The binder covers a mostly helical surface on a hemerythrin family protein from Sporomusaceae. The site takes in the target's N-terminus, the end of a helix bearing tyrosine, methionine and lysine, and a long helical face where leucines lie among asparagines. Nothing here comes from a binding measurement: all structures and effects are predicted.

Target sequence: MALQGWESRFALNVPAMDADHQKLVSMISSLYDSMKKGESKQVVSQLVTELNSYASTHFENEEKMLAMNNHPEISLQKEQHIQFLNKIGEFKASVDVGKLNTSVEMLTYLNNWFLNHIMKIDIKYKK

Starting minibinder, 65 residues: MKKMTKEEKKEIREKTFEKAEKFLDQVDEKIKEFEPGSEEALLLANVAFRIEAIIFYNLQVLLNQ

Co-folded model of the target and the binder:
Amino acid sequence: MALQGWESRFALNVPAMDADHQKLVSMISSLYDSMKKGESKQVVSQLVTELNSYASTHFENEEKMLAMNNHPEISLQKEQHIQFLNKIGEFKASVDVGKLNTSVEMLTYLNNWFLNHIMKIDIKYKK
Amino acid sequence: MKKMTKEEKKEIREKTFEKAEKFLDQVDEKIKEFEPGSEEALLLANVAFRIEAIIFYNLQVLLNQ
Repeated sequence: MALQGWESRFALNVPAMDADHQKLVSMISSLYDSMKKGESKQVVSQLVTELNSYASTHFENEEKMLAMNNHPEISLQKEQHIQFLNKIGEFKASVDVGKLNTSVEMLTYLNNWFLNHIMKIDIKYKK
Repeated sequence: MKKMTKEEKKEIREKTFEKAEKFLDQVDEKIKEFEPGSEEALLLANVAFRIEAIIFYNLQVLLNQ
């Protein structure tokens, strides 16, 4: 099922990180709703911009926290964060040329990011 | 291929998602039986997201979105 909103089971109990993750879930939910209505073309450009801005800020703050706590996987986190930002750049290019399946590819990527990064990797710093 | 109005396309999309979401909610209830982040929970969630993507892709093709 698409992420339709924040649920308590997603919490890592690090308030600043949980707040950032809630913003991501909200963006995924907004994309899903626009696709359900057939209106995703109107929102994907703005959403890509919002994703890039939130991700850059979130990753910077998360990496500072991990460094301060001597987290053993900070290098993995940094590498995956670079890959995410590169992928958002690819979505920006796809939106700019009007590529037909950009919304579906974005939703699929963000859902997988939530599962494979947040719920699999970030969960290791859950308090 | 039958030509559909904008309103008919909207109705089919909405009804299709209503039925699909009922099924996907059952998958979500099963996911909740497992620990968050467990291999079982991640596998089931991935299956649910893939089904969701298939639905969006096929609706886009069928409705020329």

The binder has two helices joined by a loop. At the start, helix 1 runs from target G38, K36 and Y32 to target M1 and R9, while helix 2 follows the target from K120 to L100. Each variant is made from the parent, the best design so far, and compared with it.

## Variant 1: N46->L

Provided N46->L is present, the binder's hold on the target is predicted to loosen. In the parent, N46 on helix 2 only grazes target N112 and L115. With leucine, the binder has no reliable placement, so there are no new contacts to read. An amide may suit this partly polar patch better than a hydrocarbon side chain.

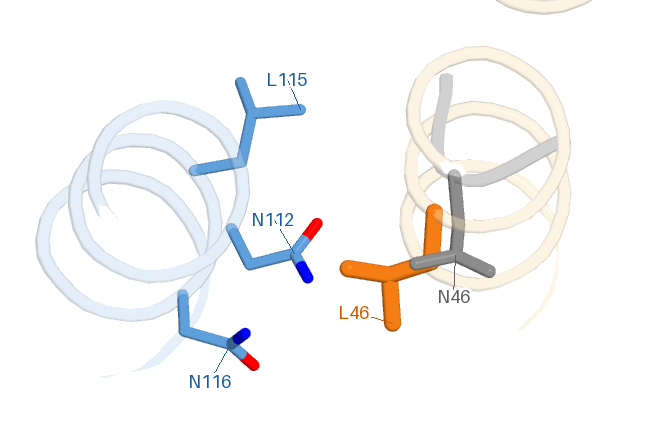
N46->L beside target N112, L115 and N116, with the old side chain gray, the new one orange and target residues blue. In every panel, a dashed line is a polar contact in that particular model; a bond that most other predictions lack is treated as absent in the text.

## Variant 2: L42->R/F49->L

Flag on L42->R/F49->L: possible loss of predicted affinity. Both positions are on helix 2, where L42 rests on target L115 and K120, and F49 on target M1, A2, N111 and L115. The variant docks with no certainty. Arginine would bring positive charge toward target K120, a plausible penalty, but its effect cannot be separated from losing the ring.

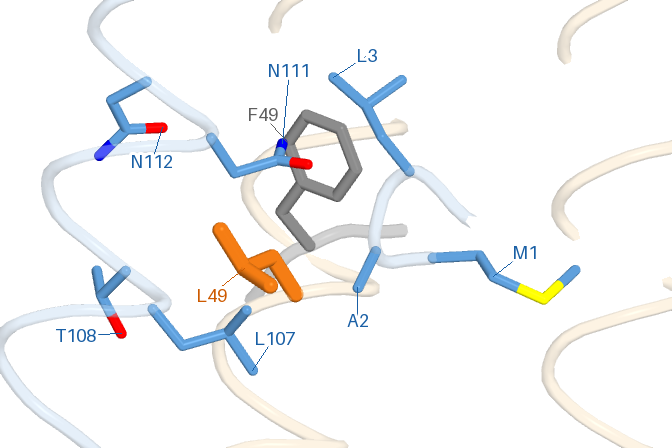
F49->L among target M1, A2, L3, L107, T108, N111 and N112.

## Variant 3: F17->L/G37->Y

Predicted binding after F17->L/G37->Y is far worse than the parent's. Binder F17 on helix 1 lies against target K36, and loop residue G37 just reaches target M119 and I123. No dependable complex emerges after the swaps. Leucine may cover the lysine less well than a flat ring, or tyrosine may strain a loop built around glycine.

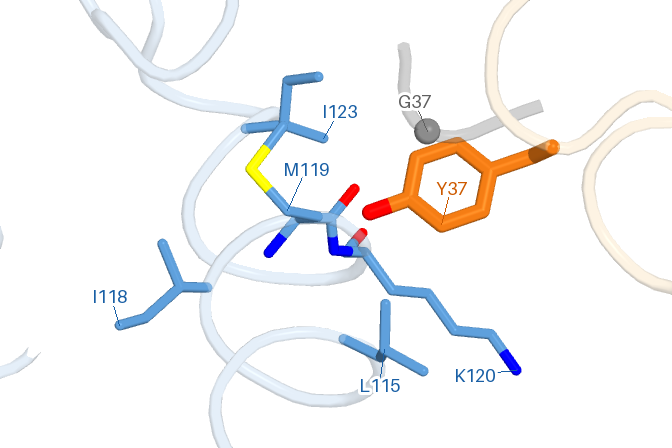
G37->Y, with the variant laid onto the parent's pose, near target L115, I118, M119, K120 and I123.

## Variant 4: F49->N

With F49->N present, the binder's hold is expected to stay about the same. The ring's spread over target M1, A2, N111 and L115 narrows to N111, but asparagine hydrogen-bonds to that residue and to the backbone of target T108. Binder L24 also loses target M1. Polar contacts appear to compensate for the lost nonpolar ones, and the starting design remains the parent.

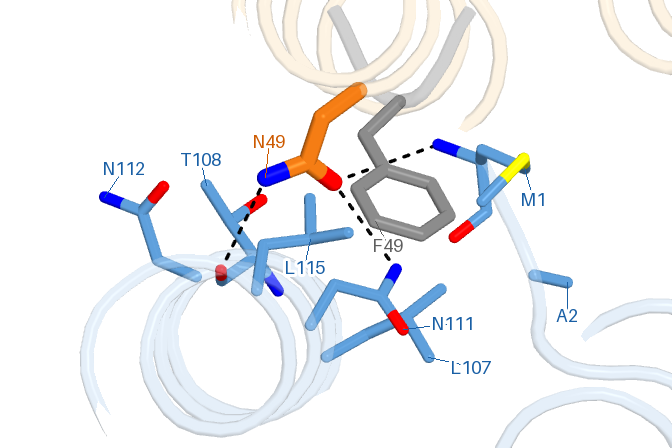
F49->N with target M1, A2, T108, N111 and L115.

## Variant 5: D25->S

Flag on D25->S: a large gain in predicted affinity. D25 on helix 1 merely brushes target M1, and serine makes no lasting contact in this model, so local contacts do not explain the gain.

Elsewhere, binder R13 gains a hydrogen bond to the backbone of target K37, and binder F17 meets target M35. Binder K32 draws near the like charge of target R9, while binder E52 leaves target Y32. Removing a carboxylate from an acidic stretch may let helix 1 settle differently. This variant becomes the parent.

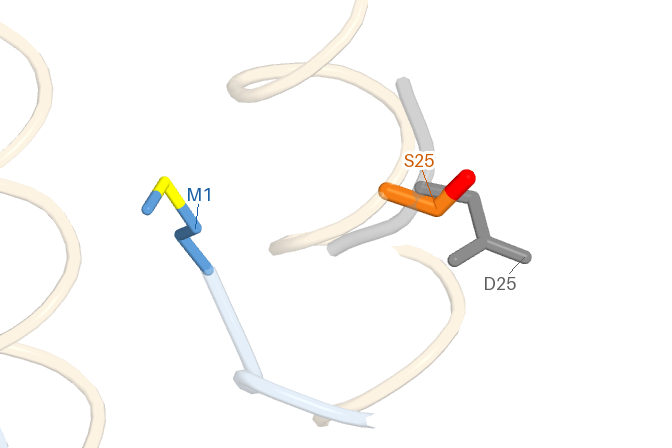
D25->S near target M1.

## Variant 6: E21->D/A45->G

Modelled binding after E21->D/A45->G is better than the parent's. On helix 1, the shorter D21 keeps what glutamate had: a hydrogen bond and close contact with target Y32, and a salt bridge to target K36. On helix 2, A45 sits against target L115, whereas G45 only skims L115 and M1.

Binder I31 now reaches target M1, and binder R13 loses its bond to target K37. Smaller side chains may allow a closer fit, though neither swap is tested alone. Both are carried forward with D25->S.

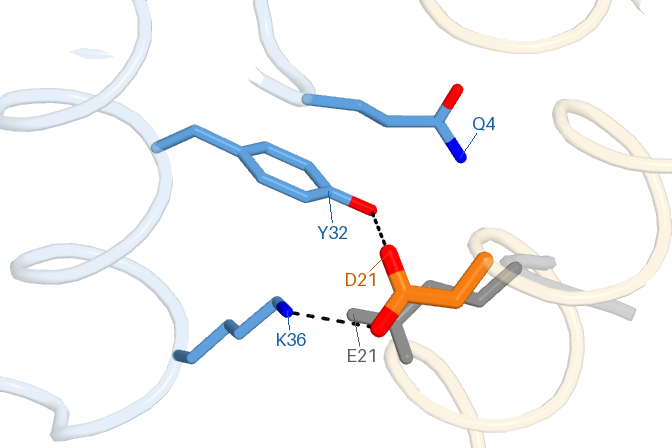
E21->D with target Q4, Y32 and K36.

## Variant 7: F49->N

When F49->N is placed in the new parent, the computed hold is about unchanged. Phenylalanine covers target M1, N111 and L115. Asparagine stays against N111 and hydrogen-bonds to target N112 and the backbones of M1 and N111. Binder D21 adds a hydrogen bond to target Q4, while binder I31 loses target M1. The trade again looks even, and F49 stays.

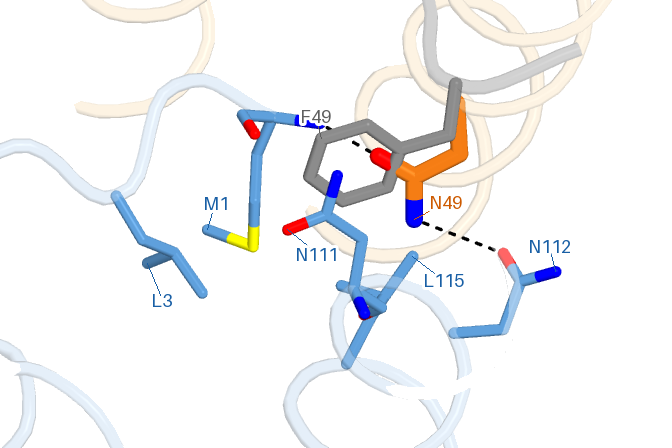
F49->N with target M1, L3, N111, N112 and L115.

## Variant 8: R13->G

Flag on R13->G: a large loss of predicted affinity. R13 on helix 1 hydrogen-bonds to the backbone of target K36 and lies against target G38. With glycine, the binder finds no convincing position. Arginine suits the exposed carbonyls at the end of a target helix, so this lone swap probably removes an anchor. Glycine may also destabilize the binder's own helix.

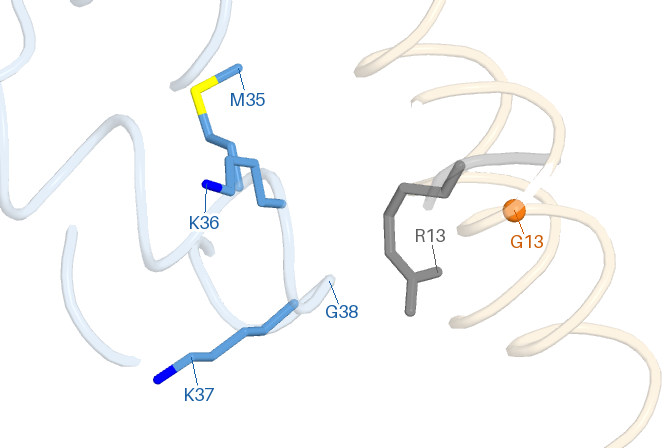
R13->G beside target M35, K36, K37 and G38.

## Variant 9: F49->N/N64->H

Computed binding after F49->N/N64->H is on par with the parent's. N49 again exchanges the ring's broad coverage for hydrogen bonds to target N112 and the backbones of target M1 and N111. Binder D28 and I31 no longer rest on M1. At the end of helix 2, histidine grazes target L100 just as asparagine does, and seems to add little. Neither swap is kept.

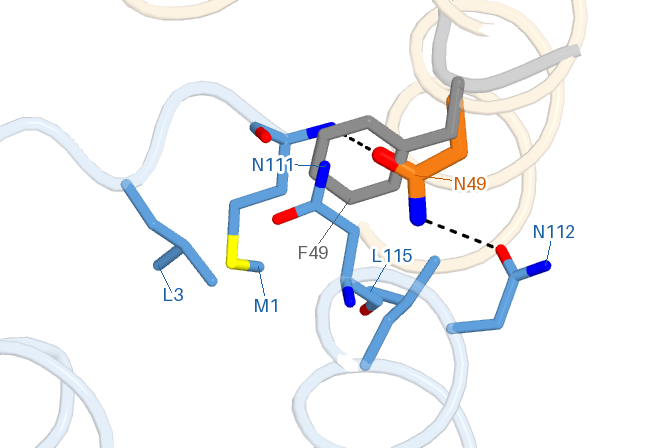
F49->N among target M1, L3, N111, N112 and L115.

## Variant 10: I31->M/K32->R

Provided I31->M/K32->R is present, the hold is predicted to loosen greatly. Late in helix 1, R32 reproduces the lysine's salt bridge to target E7 and its contact with the like-charged target R9. M31, however, loses the isoleucine's contact with target M1, which binder L24 picks up. Binder R13 also loses its bond to the backbone of target K36. These losses may explain the drop, but neither swap can be singled out.

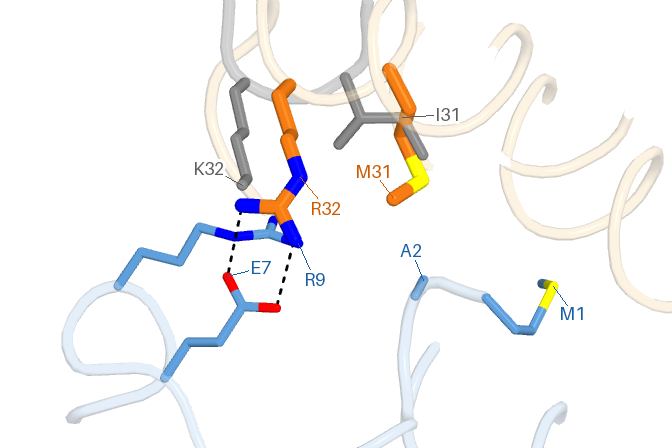
I31->M and K32->R with target M1, A2, E7 and R9.

## Variant 11: A20->Q/P36->K

Flag on A20->Q/P36->K: a steep fall in modelled affinity. Position 20 on helix 1 only skims target Y32 with either side chain. In the binder's loop, P36 lightly meets target R9, M119 and I123, and its replacement has no consistent partner.

Binder L24 and G45 gain contacts with target M1, and binder F49 with target A2. Meanwhile binder R13 loses its bond to target K36, and binder F17 leaves target Y32 and M35. The binder seems to shift toward the target's N-terminus at the expense of more valuable contacts.

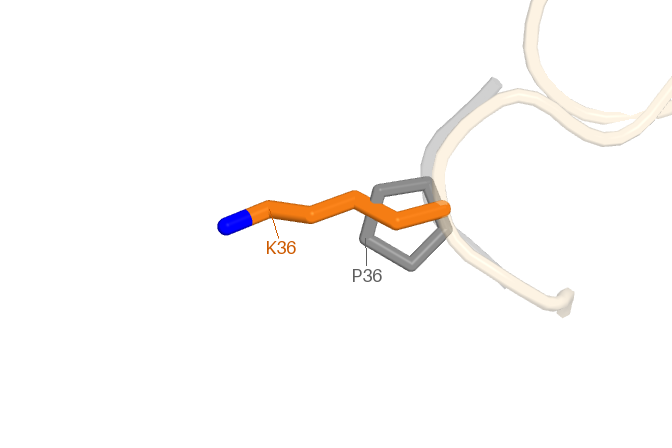
Binder swap P36->K, with the old binder laid onto the new pose and no target residue close enough to draw.

## Variant 12: L62->R/N64->H

Predicted binding after L62->R/N64->H roughly matches the parent's. Near the end of helix 2, neither leucine nor arginine at 62 engages the target steadily. H64 now settles against target L100, while binder D21 loses its packing against target Y32. This tip of the binder appears tolerant of change, and the parent stands.

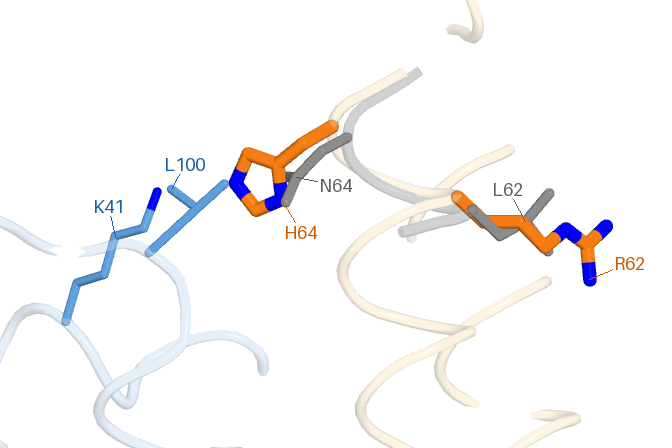
L62->R and N64->H with target K41 and L100.

## Variant 13: F17->E/E52->D

With F17->E/E52->D present, the hold is expected to weaken sharply. In the parent, F17 nestles among target Y32, M35 and K36, and E52 on helix 2 hydrogen-bonds to target N111. The variant cannot be placed with confidence. A carboxylate is probably a poor substitute for a ring on that largely nonpolar patch, and aspartate may be too short to reach N111.

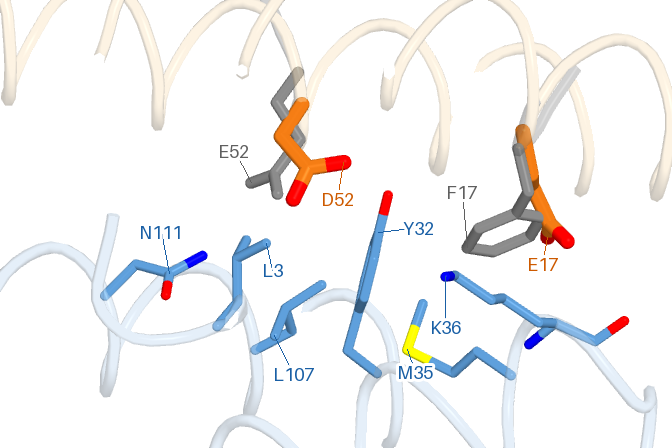
F17->E and E52->D, with the variant laid onto the parent's pose, near target Y32, M35, K36, L107 and N111.

## Variant 14: D21->E/A53->M

Flag on D21->E/A53->M: a large drop in computed affinity. Binder D21 pairs with target Y32 and K36, and A53 on helix 2 sits against target T108. The variant yields no trustworthy complex. Glutamate at 21 makes those same contacts in an earlier parent, so crowding by methionine is the likelier cause, although it is not isolated.

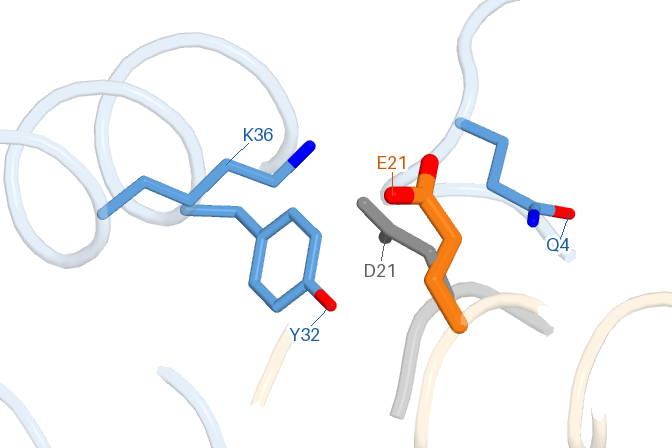
D21->E, with the variant laid onto the parent's pose, beside target Q4, Y32 and K36.

## Variant 15: F49->W/A53->K

Modelled binding after F49->W/A53->K is worse than the parent's. Tryptophan lies on target T108 and N112, giving up the phenylalanine's partners M1, N111 and L115. K53 keeps the contact with target T108 and adds a salt bridge to target E105, so a long side chain can fit here. Binder D28 and I31 both lift off target M1. The new charge pair apparently cannot repay the lost packing.

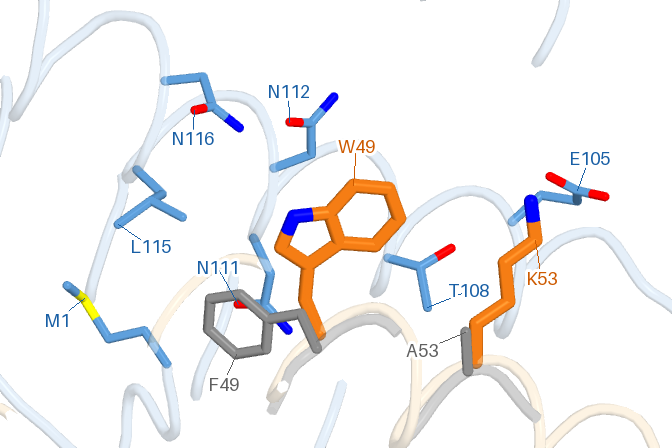
F49->W and A53->K with target M1, E105, T108, N111, N112 and L115.

## Variant 16: R13->L/L42->A

Provided R13->L/L42->A is present, the predicted hold loosens greatly. Leucine's side chain cannot replace the hydrogen bond from binder R13 to the backbone of target K36. Alanine offers much less surface than binder L42 to target L115 and K120. No reliable bound arrangement remains, perhaps because both ends of the interface are trimmed at once.

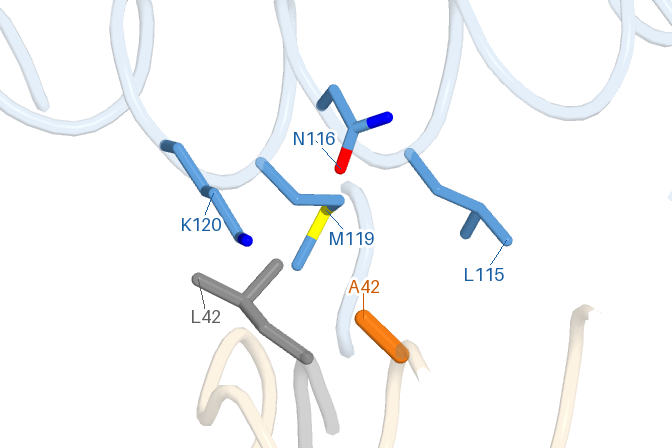
L42->A beside target L115, N116, M119 and K120.

## The resulting design

The best design is variant 6, which carries E21->D/D25->S/A45->G and is predicted to bind far better than the start.

Final sequence: MKKMTKEEKKEIREKTFEKADKFLSQVDEKIKEFEPGSEEALLLGNVAFRIEAIIFYNLQVLLNQ

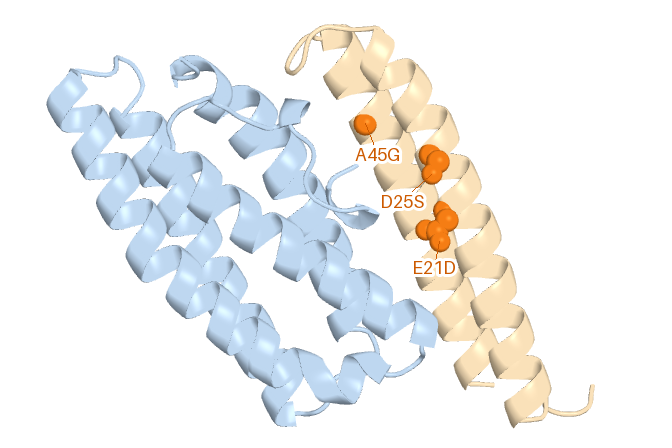
The whole final complex, with the target pale blue, the binder pale orange and side chains that differ from the start as orange spheres.

On binder helix 1, the predictions favor arginine at 13 to bond with the target backbone, an aromatic ring at 17 against target Y32, M35 and K36, and an acid at 21 for Y32 and K36. Serine in place of aspartate at 25 gives the clearest single gain, and it hydrogen-bonds to target Q4 in the final model. Binder D28 and K32 pair with target R9 and E7, while binder I31 covers target M1.

On helix 2, they favor leucine at 42 against target L115, asparagine at 46 to bond with target N116, glutamate at 52 for target N111, and small residues at 45 and 53. Apart from 46, these preferences rest on paired swaps. Position 49 accepts phenylalanine and asparagine about equally. Binder F56, Y57 and Q60 are never varied: F56 fills the patch of target Y32, M35, V104 and L107, and the other two meet the target loop around N101.

The predictions argue against removing R13 or making position 46 leucine. They also disfavor combinations that replace the ring at 17, enlarge position 53, change I31 and K32 together, or replace the binder loop's proline or glycine.